Fitting an antibody Fv to the charged helices of a DUF1657 protein

The helical site on this DUF1657 domain-containing protein poses a problem of mixed chemistry. A run of acidic side chains lies beside basic residues and exposed methionine, leucine and valine. A binder must cover the nonpolar surface while compensating any charged groups that it takes out of water.

Target sequence: MTIVSNLKSCIASMKGAKESLSRLVLLSSADQAKRAFHESMMEMEEIEQDLTKRLAVIERKKPQYKS

Starting Fv: VH: EVKLLESGGGLVQPGGSLKLSCAASGFTFSSARMNWVRQAPGKGLEWIGEISRRGNVINYTPSLKDKFIISRDNAKNTLYLQMIKVRSEDTALYYCVRVDTESGSLDSWGQGTLVTVSA VL: QAVVTQESALTTSPGETVTLTCRSSTGAVSTDYFANWVQEKPDHLFTGLIGGTNIRVPGVPARFSGSLIGDKAALTITGAQTEDEAIYFCALEYYKTTVFGGGTKLTVL

Backbone model:
Amino acid sequence: MTIVSNLKSCIASMKGAKESLSRLVLLSSADQAKRAFHESMMEMEEIEQDLTKRLAVIERKKPQYKS
Amino acid sequence: EVKLLESGGGLVQPGGSLKLSCAASGFTFSSARMNWVRQAPGKGLEWIGEISRRGNVINYTPSLKDKFIISRDNAKNTLYLQMIKVRSEDTALYYCVRVDTESGSLDSWGQGTLVTVSA
Amino acid sequence: QAVVTQESALTTSPGETVTLTCRSSTGAVSTDYFANWVQEKPDHLFTGLIGGTNIRVPGVPARFSGSLIGDKAALTITGAQTEDEAIYFCALEYYKTTVFGGGTKLTVL
Repeated sequence: MTIVSNLKSCIASMKGAKESLSRLVLLSSADQAKRAFHESMMEMEEIEQDLTKRLAVIERKKPQYKS
Repeated sequence: EVKLLESGGGLVQPGGSLKLSCAASGFTFSSARMNWVRQAPGKGLEWIGEISRRGNVINYTPSLKDKFIISRDNAKNTLYLQMIKVRSEDTALYYCVRVDTESGSLDSWGQGTLVTVSA
Repeated sequence: QAVVTQESALTTSPGETVTLTCRSSTGAVSTDYFANWVQEKPDHLFTGLIGGTNIRVPGVPARFSGSLIGDKAALTITGAQTEDEAIYFCALEYYKTTVFGGGTKLTVL
């Protein structure tokens, strides 16, 4: 597994977790729990965006680091 | 005590650009999501958008997304609003607003900075 | 794009209970929304009252409460006081965006 392929897998997993948290907001009846799931979803979106930016940087250098 | 102080408003011609600032103090700025909200003369409030804690996720009112750029500098405790190709309809008081992450409350507001677009 | 509708004006008397409502044009305000309430007093003095539909901001008097009533968000003032005369905005947060209502002018006579 390359660094690029591992990072792509990580980003895909983060997107899945983010969507699961979004669904938990819709399903929860407790307002405090709903708020916590929503805030967690927002934090995961931040992390996803950071990783996506990192992937773009690595892919721009990709010919230099491919085996 | 939470304090938010907007600045950079003033008179601008249609088609011009302007960058507003909001100086924050009395809380950990990097731990808060921040909003920009505006109020045109004699009108209600219009939500412009929200920026995440790190500044890398920004959400806008869809009809406004091409008119504004929200950014932040956590090292300077400052929130920014870049206004692009302003029109007369952009004449308003512009408010910096803190979001409490535990409740989602729009809990703290600045006094606003007035932007006037001369027709 | 959703339109958030509030009563334009309401009148109450000191000691009375008054309820302000907030409706979305796209359907019922359900538990999928977070409703926020903001008070505006003269010279554009804005203060947050309620977030997360029913979570009171610390320092806000207990007479203010937020809830869902039917298909609307609601702000209830139990035992209104003359100092509660103000404009009240609701803001409905759905997913990643927020939309303000037009505001309700509350008169306390």

Every structure and binding effect described here is computed rather than measured. Residues are numbered sequentially along each chain, not by an antibody convention.

At the start, heavy-chain Arg33, Arg53 and Arg54 face the acidic stretch of target Glu39, Glu43, Glu46 and Asp50, while light-chain Phe34 rests against target Lys34, Arg35 and His38. Each design is made from, and compared with, the current lead, which is initially the starting Fv.

1. Heavy-chain R33I+G104A with light-chain I55L is predicted to bind worse. In the lead, heavy-chain Arg33 forms a salt bridge with target Glu39, though it also lies near the like charge of target Arg35. The other two residues only graze the target. The variant cannot be placed reliably, so the missing bridge is a plausible cause but an unproven one.

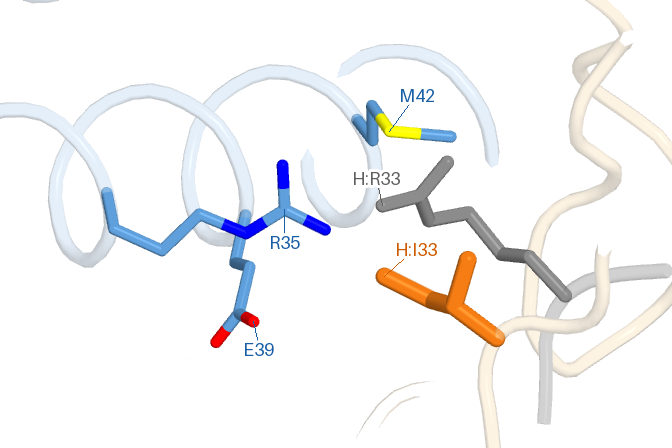
Heavy-chain R33I near target Arg35, Glu39 and Met42, with the old side chain gray, the new one orange and target residues blue. These views use one predicted model apiece and draw its polar contacts as dashes; a bond that most other predictions lack is treated as absent in the text.

2. Light-chain E93Q is predicted to be advantageous. Glutamine at this CDR-L3 position keeps the hydrogen bond to target His38 but gives up the salt bridge to target Arg35. That arginine gains backbone hydrogen bonds with heavy-chain Thr101 and Glu102, and Thr101 settles against target Glu39. These contacts appear to outweigh the ion pair, and E93Q is carried forward.

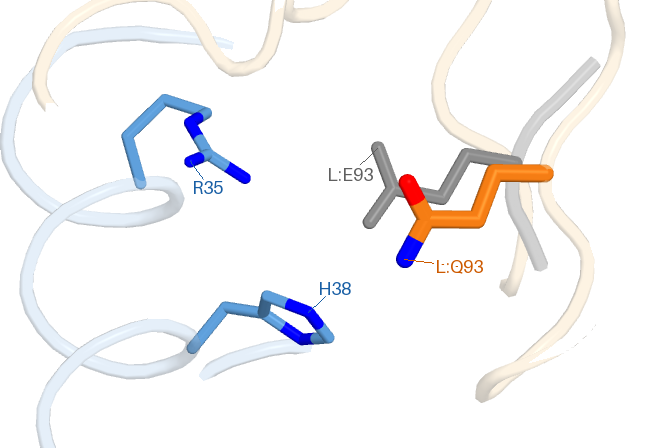
Light-chain E93Q beside target Arg35 and His38.

3. Heavy-chain N56V leaves predicted affinity about the same. The CDR-H2 asparagine hydrogen-bonds to target Asp50 and the backbone of Glu46. Valine instead lies against target Glu46, Gln49 and Asp50, with a backbone hydrogen bond to Glu46. Packing seems to replace side-chain hydrogen bonding in an even trade, and the lead is unchanged.

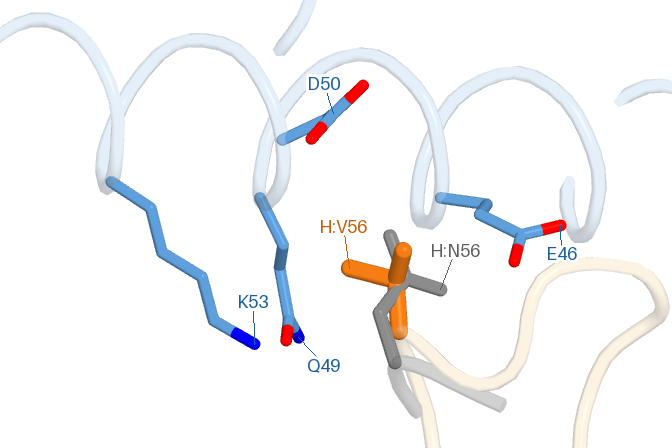
Heavy-chain N56V with target Glu46, Gln49, Asp50 and Lys53.

4. With heavy-chain G104P, the design ranks lower. Proline presses against target Arg35, which glycine only brushes, but heavy-chain Thr101 and Ser103 lose their backbone hydrogen bonds to that arginine. The rigid ring may prevent CDR-H3 from taking the shape those bonds need. Glycine stays.

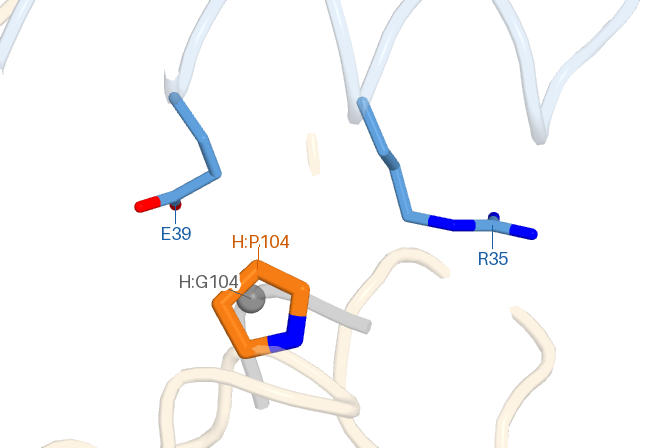
Heavy-chain G104P next to target Arg35 and Glu39.

5. Heavy-chain R54I+G55P+G104Y with light-chain Y33F is predicted to bind far worse. No dependable bound structure emerges. Isoleucine cannot reproduce the salt bridge from heavy-chain Arg54 to target Asp50, and replacing two glycines at the edge of the interface may strain or crowd the loops. These effects cannot be separated, and the set is dropped.

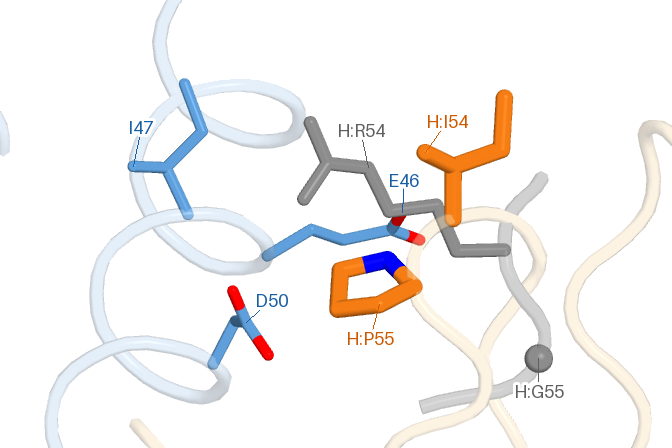
Heavy-chain R54I+G55P near target Glu46, Ile47 and Asp50.

6. Light-chain Y33F alone is predicted to be tolerated, ranking level with the current lead. Neither ring holds a lasting contact with the target in this background, so the hydroxyl seems dispensable. The result points to the heavy-chain mutations as the likely trouble in design 5. The lead keeps tyrosine.

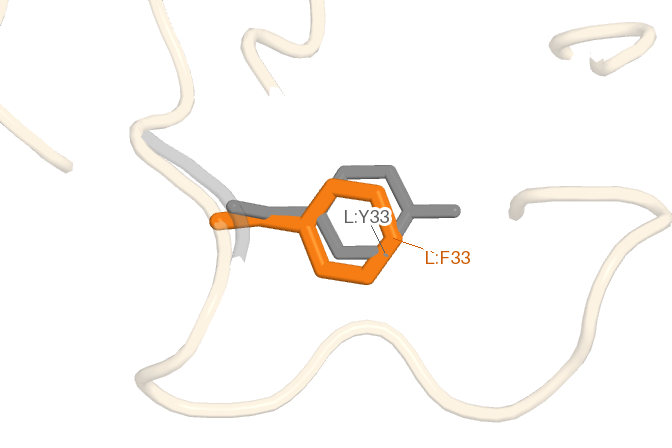
Light-chain Y33F, with no target residue near enough to show.

7. For heavy-chain R54Y with light-chain G52F+Y95P, predicted affinity is far lower. The mutations remove the charge that pairs with target Asp50, add bulk beside target Arg35, and take away the light-chain ring that covers target Met41. Any of these could matter, but the modelled complex is too uncertain to say which. None is kept.

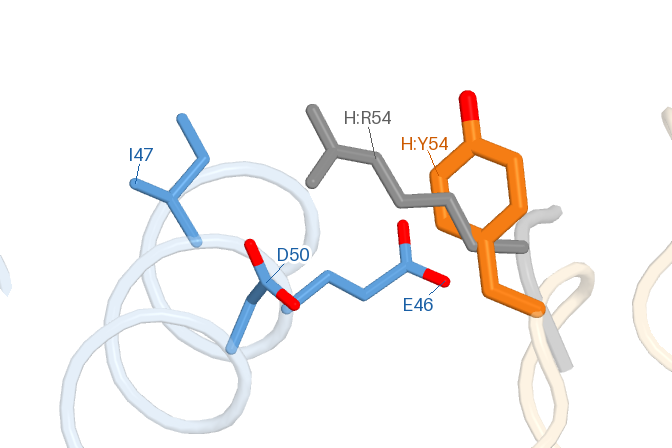
Heavy-chain R54Y facing target Glu46, Ile47 and Asp50.

8. Heavy-chain N56Q+E102T with light-chain F34P is predicted to be severely damaging and is discarded. In the lead, the two heavy-chain residues hydrogen-bond to the target, and light-chain Phe34 spans target Lys34, Arg35 and His38. Proline cannot offer that broad aromatic face, which makes F34P a reasonable suspect, although there is no trustworthy structure to confirm it.

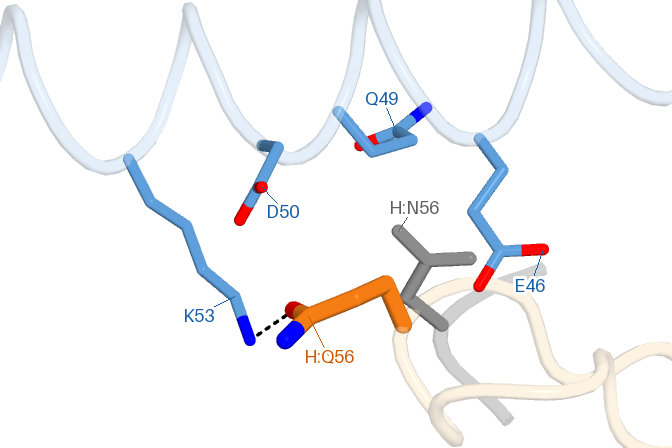
Heavy-chain N56Q with target Glu46, Gln49, Asp50 and Lys53.

9. Heavy-chain E50R+N56V with light-chain I55V ranks higher and becomes the current lead. Heavy-chain Val56 repeats its contacts from design 3, heavy-chain position 50 loses a glancing contact with target Met42, and light-chain Val55 meets target Arg35 as isoleucine does. Elsewhere, heavy-chain Arg33 gains packing against Met42, and light-chain Tyr33 reaches target Ser22 and Val25, although CDR-H3 loses some backbone bonds to Arg35. Since N56V alone is neutral, the gain probably involves one or both of its partners, perhaps through a shift in how the Fv sits.

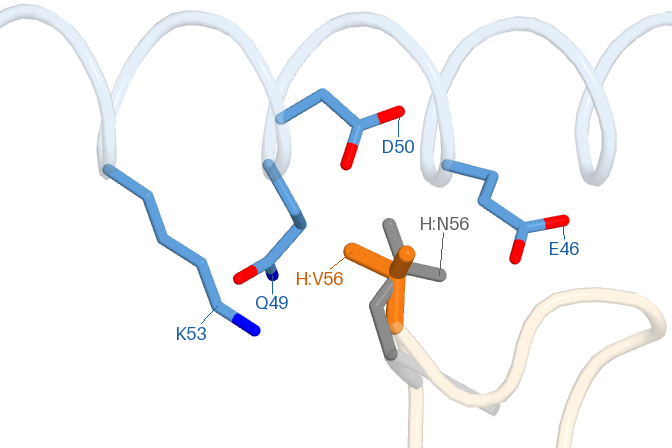
Heavy-chain N56V among target Glu46, Gln49, Asp50 and Lys53.

10. Heavy-chain R53K with light-chain Y33F is predicted to bind about as well as the lead. Lysine preserves the salt bridges to target Glu39 and Glu43. Phenylalanine stays on target Val25 but lacks tyrosine's hydrogen bond to Ser22 and its packing against Leu26, His38 and Met41. A regained bond from light-chain Gln93 to target His38 may compensate. The lead stands.

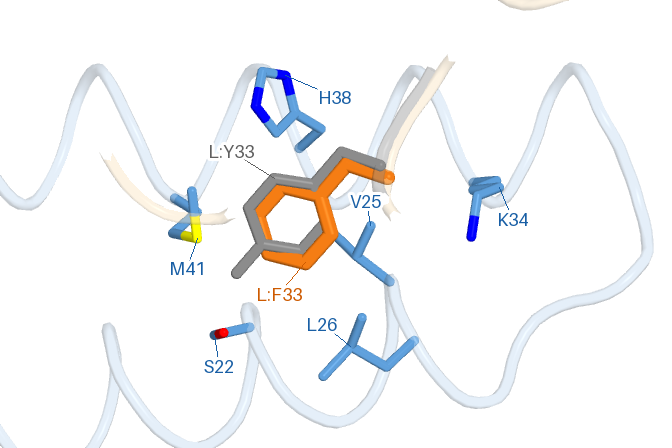
Light-chain Y33F with target Ser22, Val25, Leu26, Lys34, His38 and Met41.

11. On its own, heavy-chain R53K leaves the ranking essentially unchanged and is not adopted. Both side chains bridge target Glu39 and Glu43, which suggests that a positive charge on a long, flexible arm serves here without arginine's particular geometry.

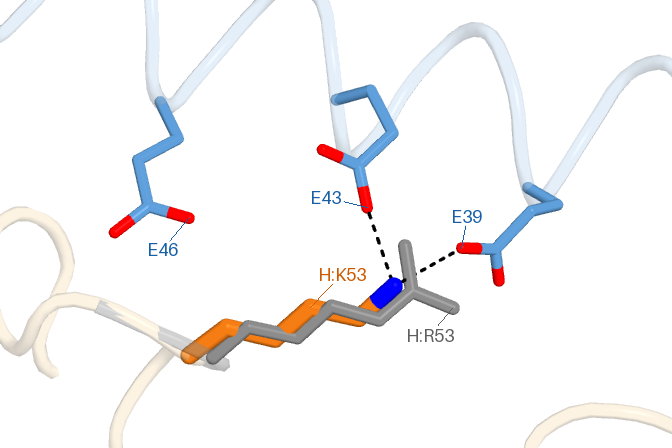
Heavy-chain R53K near target Glu39, Glu43 and Glu46.

12. Heavy-chain S31D+R53K+G104T with light-chain Y33F is predicted to bind better, and all four mutations are retained. Light-chain Phe33 covers target Val25, Leu26, His38 and Met41, and light-chain Gln93 again bonds to His38. In the heavy chain, Lys53 keeps its bridges, Asp31 makes no persistent contact, and Thr104 just reaches target His38. Because R53K+Y33F is neutral in design 10, S31D, G104T or both presumably contribute, though their own contacts do not show how.

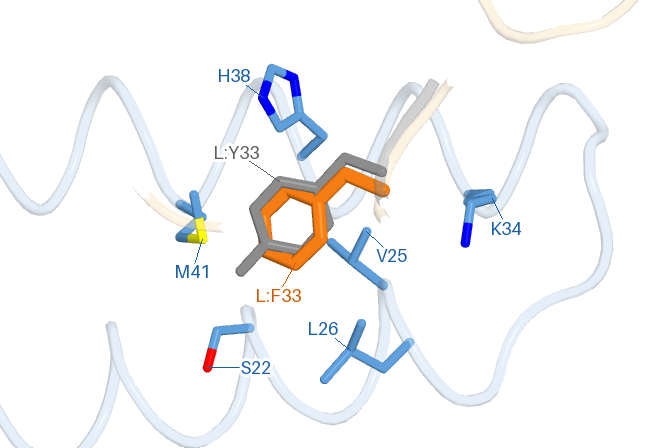
Light-chain Y33F beside target Ser22, Val25, Leu26, Lys34, His38 and Met41.

13. Light-chain Y94G lowers predicted affinity. This CDR-L3 tyrosine has no stable contact with the target, and glycine only skims target His38. Yet light-chain Phe33 leaves target Val25 and Leu26, and heavy-chain Glu102 loses its backbone bond to target Arg35. New light-chain contacts with target Arg35 and Met42 apparently fail to compensate. The tyrosine, which stays, may support the neighboring loops.

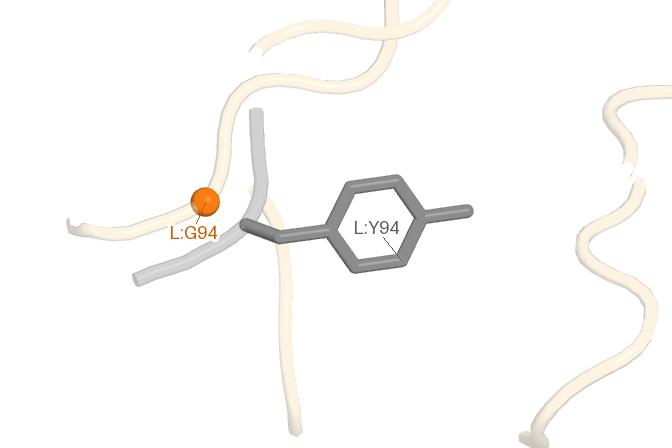
Light-chain Y94G, with the old binder overlaid on the new pose and no target residue close enough to draw.

14. Heavy-chain R54K with light-chain S30V+N54S ranks far lower and is set aside. Lysine keeps the contacts with target Glu46 but misses the bridge to Asp50, so a swap that preserves ion pairing at heavy-chain position 53 does not do so in this design. In the light chain, Ser54 lacks asparagine's hydrogen bond to the backbone of target Ala30, position 30 loses a faint contact with target Leu26, and Phe33 withdraws from target Val25, Leu26 and His38. The cost may be spread over both chains.

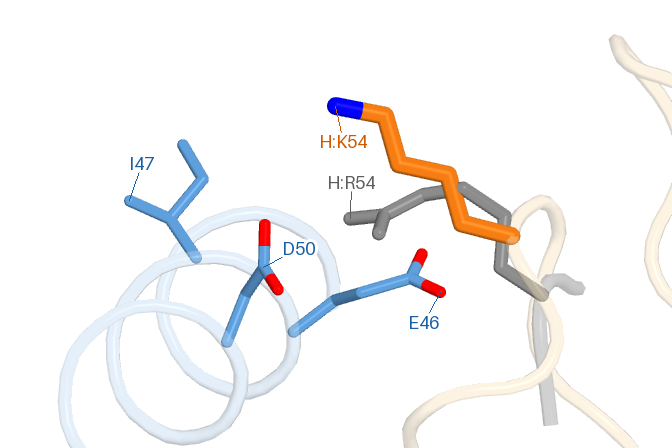
Heavy-chain R54K opposite target Glu46, Ile47 and Asp50.

15. Heavy-chain R33G+R54P with light-chain F34M+G52D is predicted to be highly damaging. It removes arginines that pair with target Glu39, Glu43 and Asp50, along with the ring that rests on target Lys34, Arg35 and His38. An aspartate near Arg35 might seem attractive, but no convincing bound arrangement is found, and its effect cannot be judged separately. The lead is unchanged.

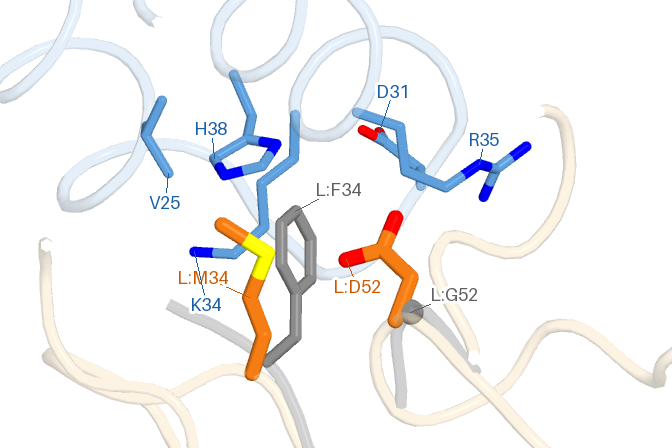
Light-chain F34M+G52D, overlaid on the earlier design's pose, with target Val25, Asp31, Lys34, Arg35 and His38.

16. With heavy-chain A32S and light-chain D32M, predicted affinity is higher, and both mutations join the lead. Direct contacts explain little: the serine does not steadily engage the target, and methionine, like aspartate, only grazes target Leu26 and Lys34. However, light-chain Phe33 gains packing against target Ser22, as does light-chain Tyr95 against target Glu19. An indirect adjustment of the loops is plausible, but neither mutation can be credited alone.

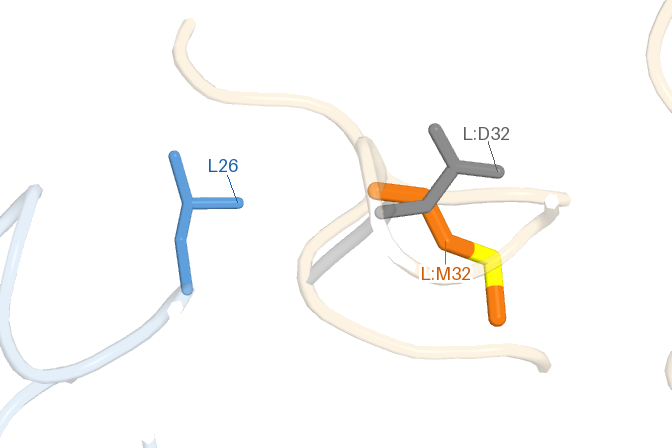
Light-chain D32M next to target Leu26.

17. Heavy-chain T104S with light-chain S30N+F34Y is predicted to bind much worse. The first two positions remain marginal contacts. Light-chain Tyr34 packs against and hydrogen-bonds to target His38 but lacks phenylalanine's packing against Lys34 and Arg35, and light-chain Tyr95 no longer lies against target Glu19. The added hydroxyl may redirect the ring, although the accompanying mutations could also be responsible. All three are dropped.

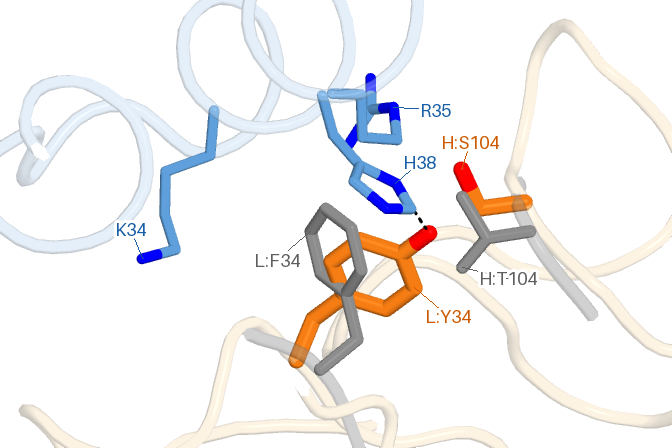
Light-chain F34Y and heavy-chain T104S around target Lys34, Arg35 and His38.

18. Heavy-chain K53S+V57K with light-chain F33V ranks far below the current lead and is rejected. Serine cannot form salt bridges with target Glu39 and Glu43, and lysine replaces a compact valine seated against target Glu45, Glu46 and Gln49. In the light chain, valine is probably too short to stretch from target Ser22 to Met41 as the ring does. These remain inferences, because the variant's placement is uncertain.

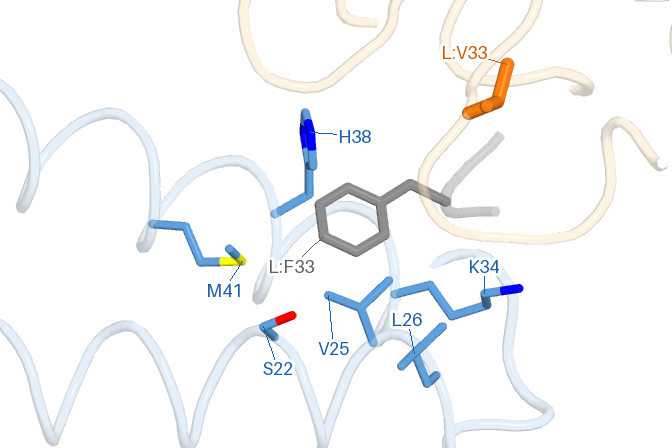
Light-chain F33V with target Ser22, Val25, Leu26, Lys34, His38 and Met41.

Design 16 is the best overall, ranking far above the starting Fv with a confidently predicted interface. It carries heavy-chain S31D+A32S+E50R+R53K+N56V+G104T and light-chain D32M+Y33F+I55V+E93Q.

Final Fv: VH: EVKLLESGGGLVQPGGSLKLSCAASGFTFSDSRMNWVRQAPGKGLEWIGRISKRGVVINYTPSLKDKFIISRDNAKNTLYLQMIKVRSEDTALYYCVRVDTESTSLDSWGQGTLVTVSA VL: QAVVTQESALTTSPGETVTLTCRSSTGAVSTMFFANWVQEKPDHLFTGLIGGTNVRVPGVPARFSGSLIGDKAALTITGAQTEDEAIYFCALQYYKTTVFGGGTKLTVL

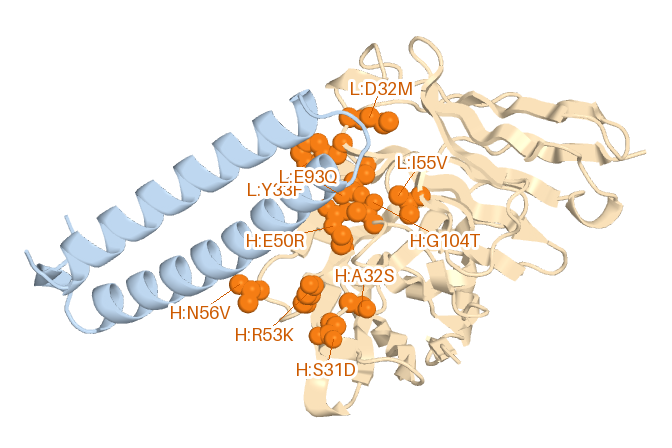
The whole final complex, with the target pale blue, the binder pale orange and side chains that differ from the start as orange spheres.

Against this target, the predictions favor positive charge along the acidic stretch. Heavy-chain Arg33 and either arginine or lysine at position 53 pair with target Glu39 and Glu43, while heavy-chain Arg54 reaches target Asp50. Compact residues fill in around target Glu46: heavy-chain Ser52, Val57 and either valine or asparagine at position 56.

In the light chain, the predictions favor aromatic surfaces. Phenylalanine or tyrosine at position 33 covers the patch around target Val25, Leu26 and Met41. Light-chain Phe34 spans target Lys34, Arg35 and His38, and light-chain Tyr95 meets target Glu19, Ser22 and Met41. Beside target His38, neutral glutamine is preferred to glutamate at light-chain position 93.

The clearest changes to avoid are proline at heavy-chain position 104 and glycine at light-chain position 94, each predicted to be damaging alone. Combinations that remove the interface's positive charges or aromatic rings also fare poorly, as do those containing heavy-chain R54K or light-chain F34Y, although the share of each mutation is unresolved.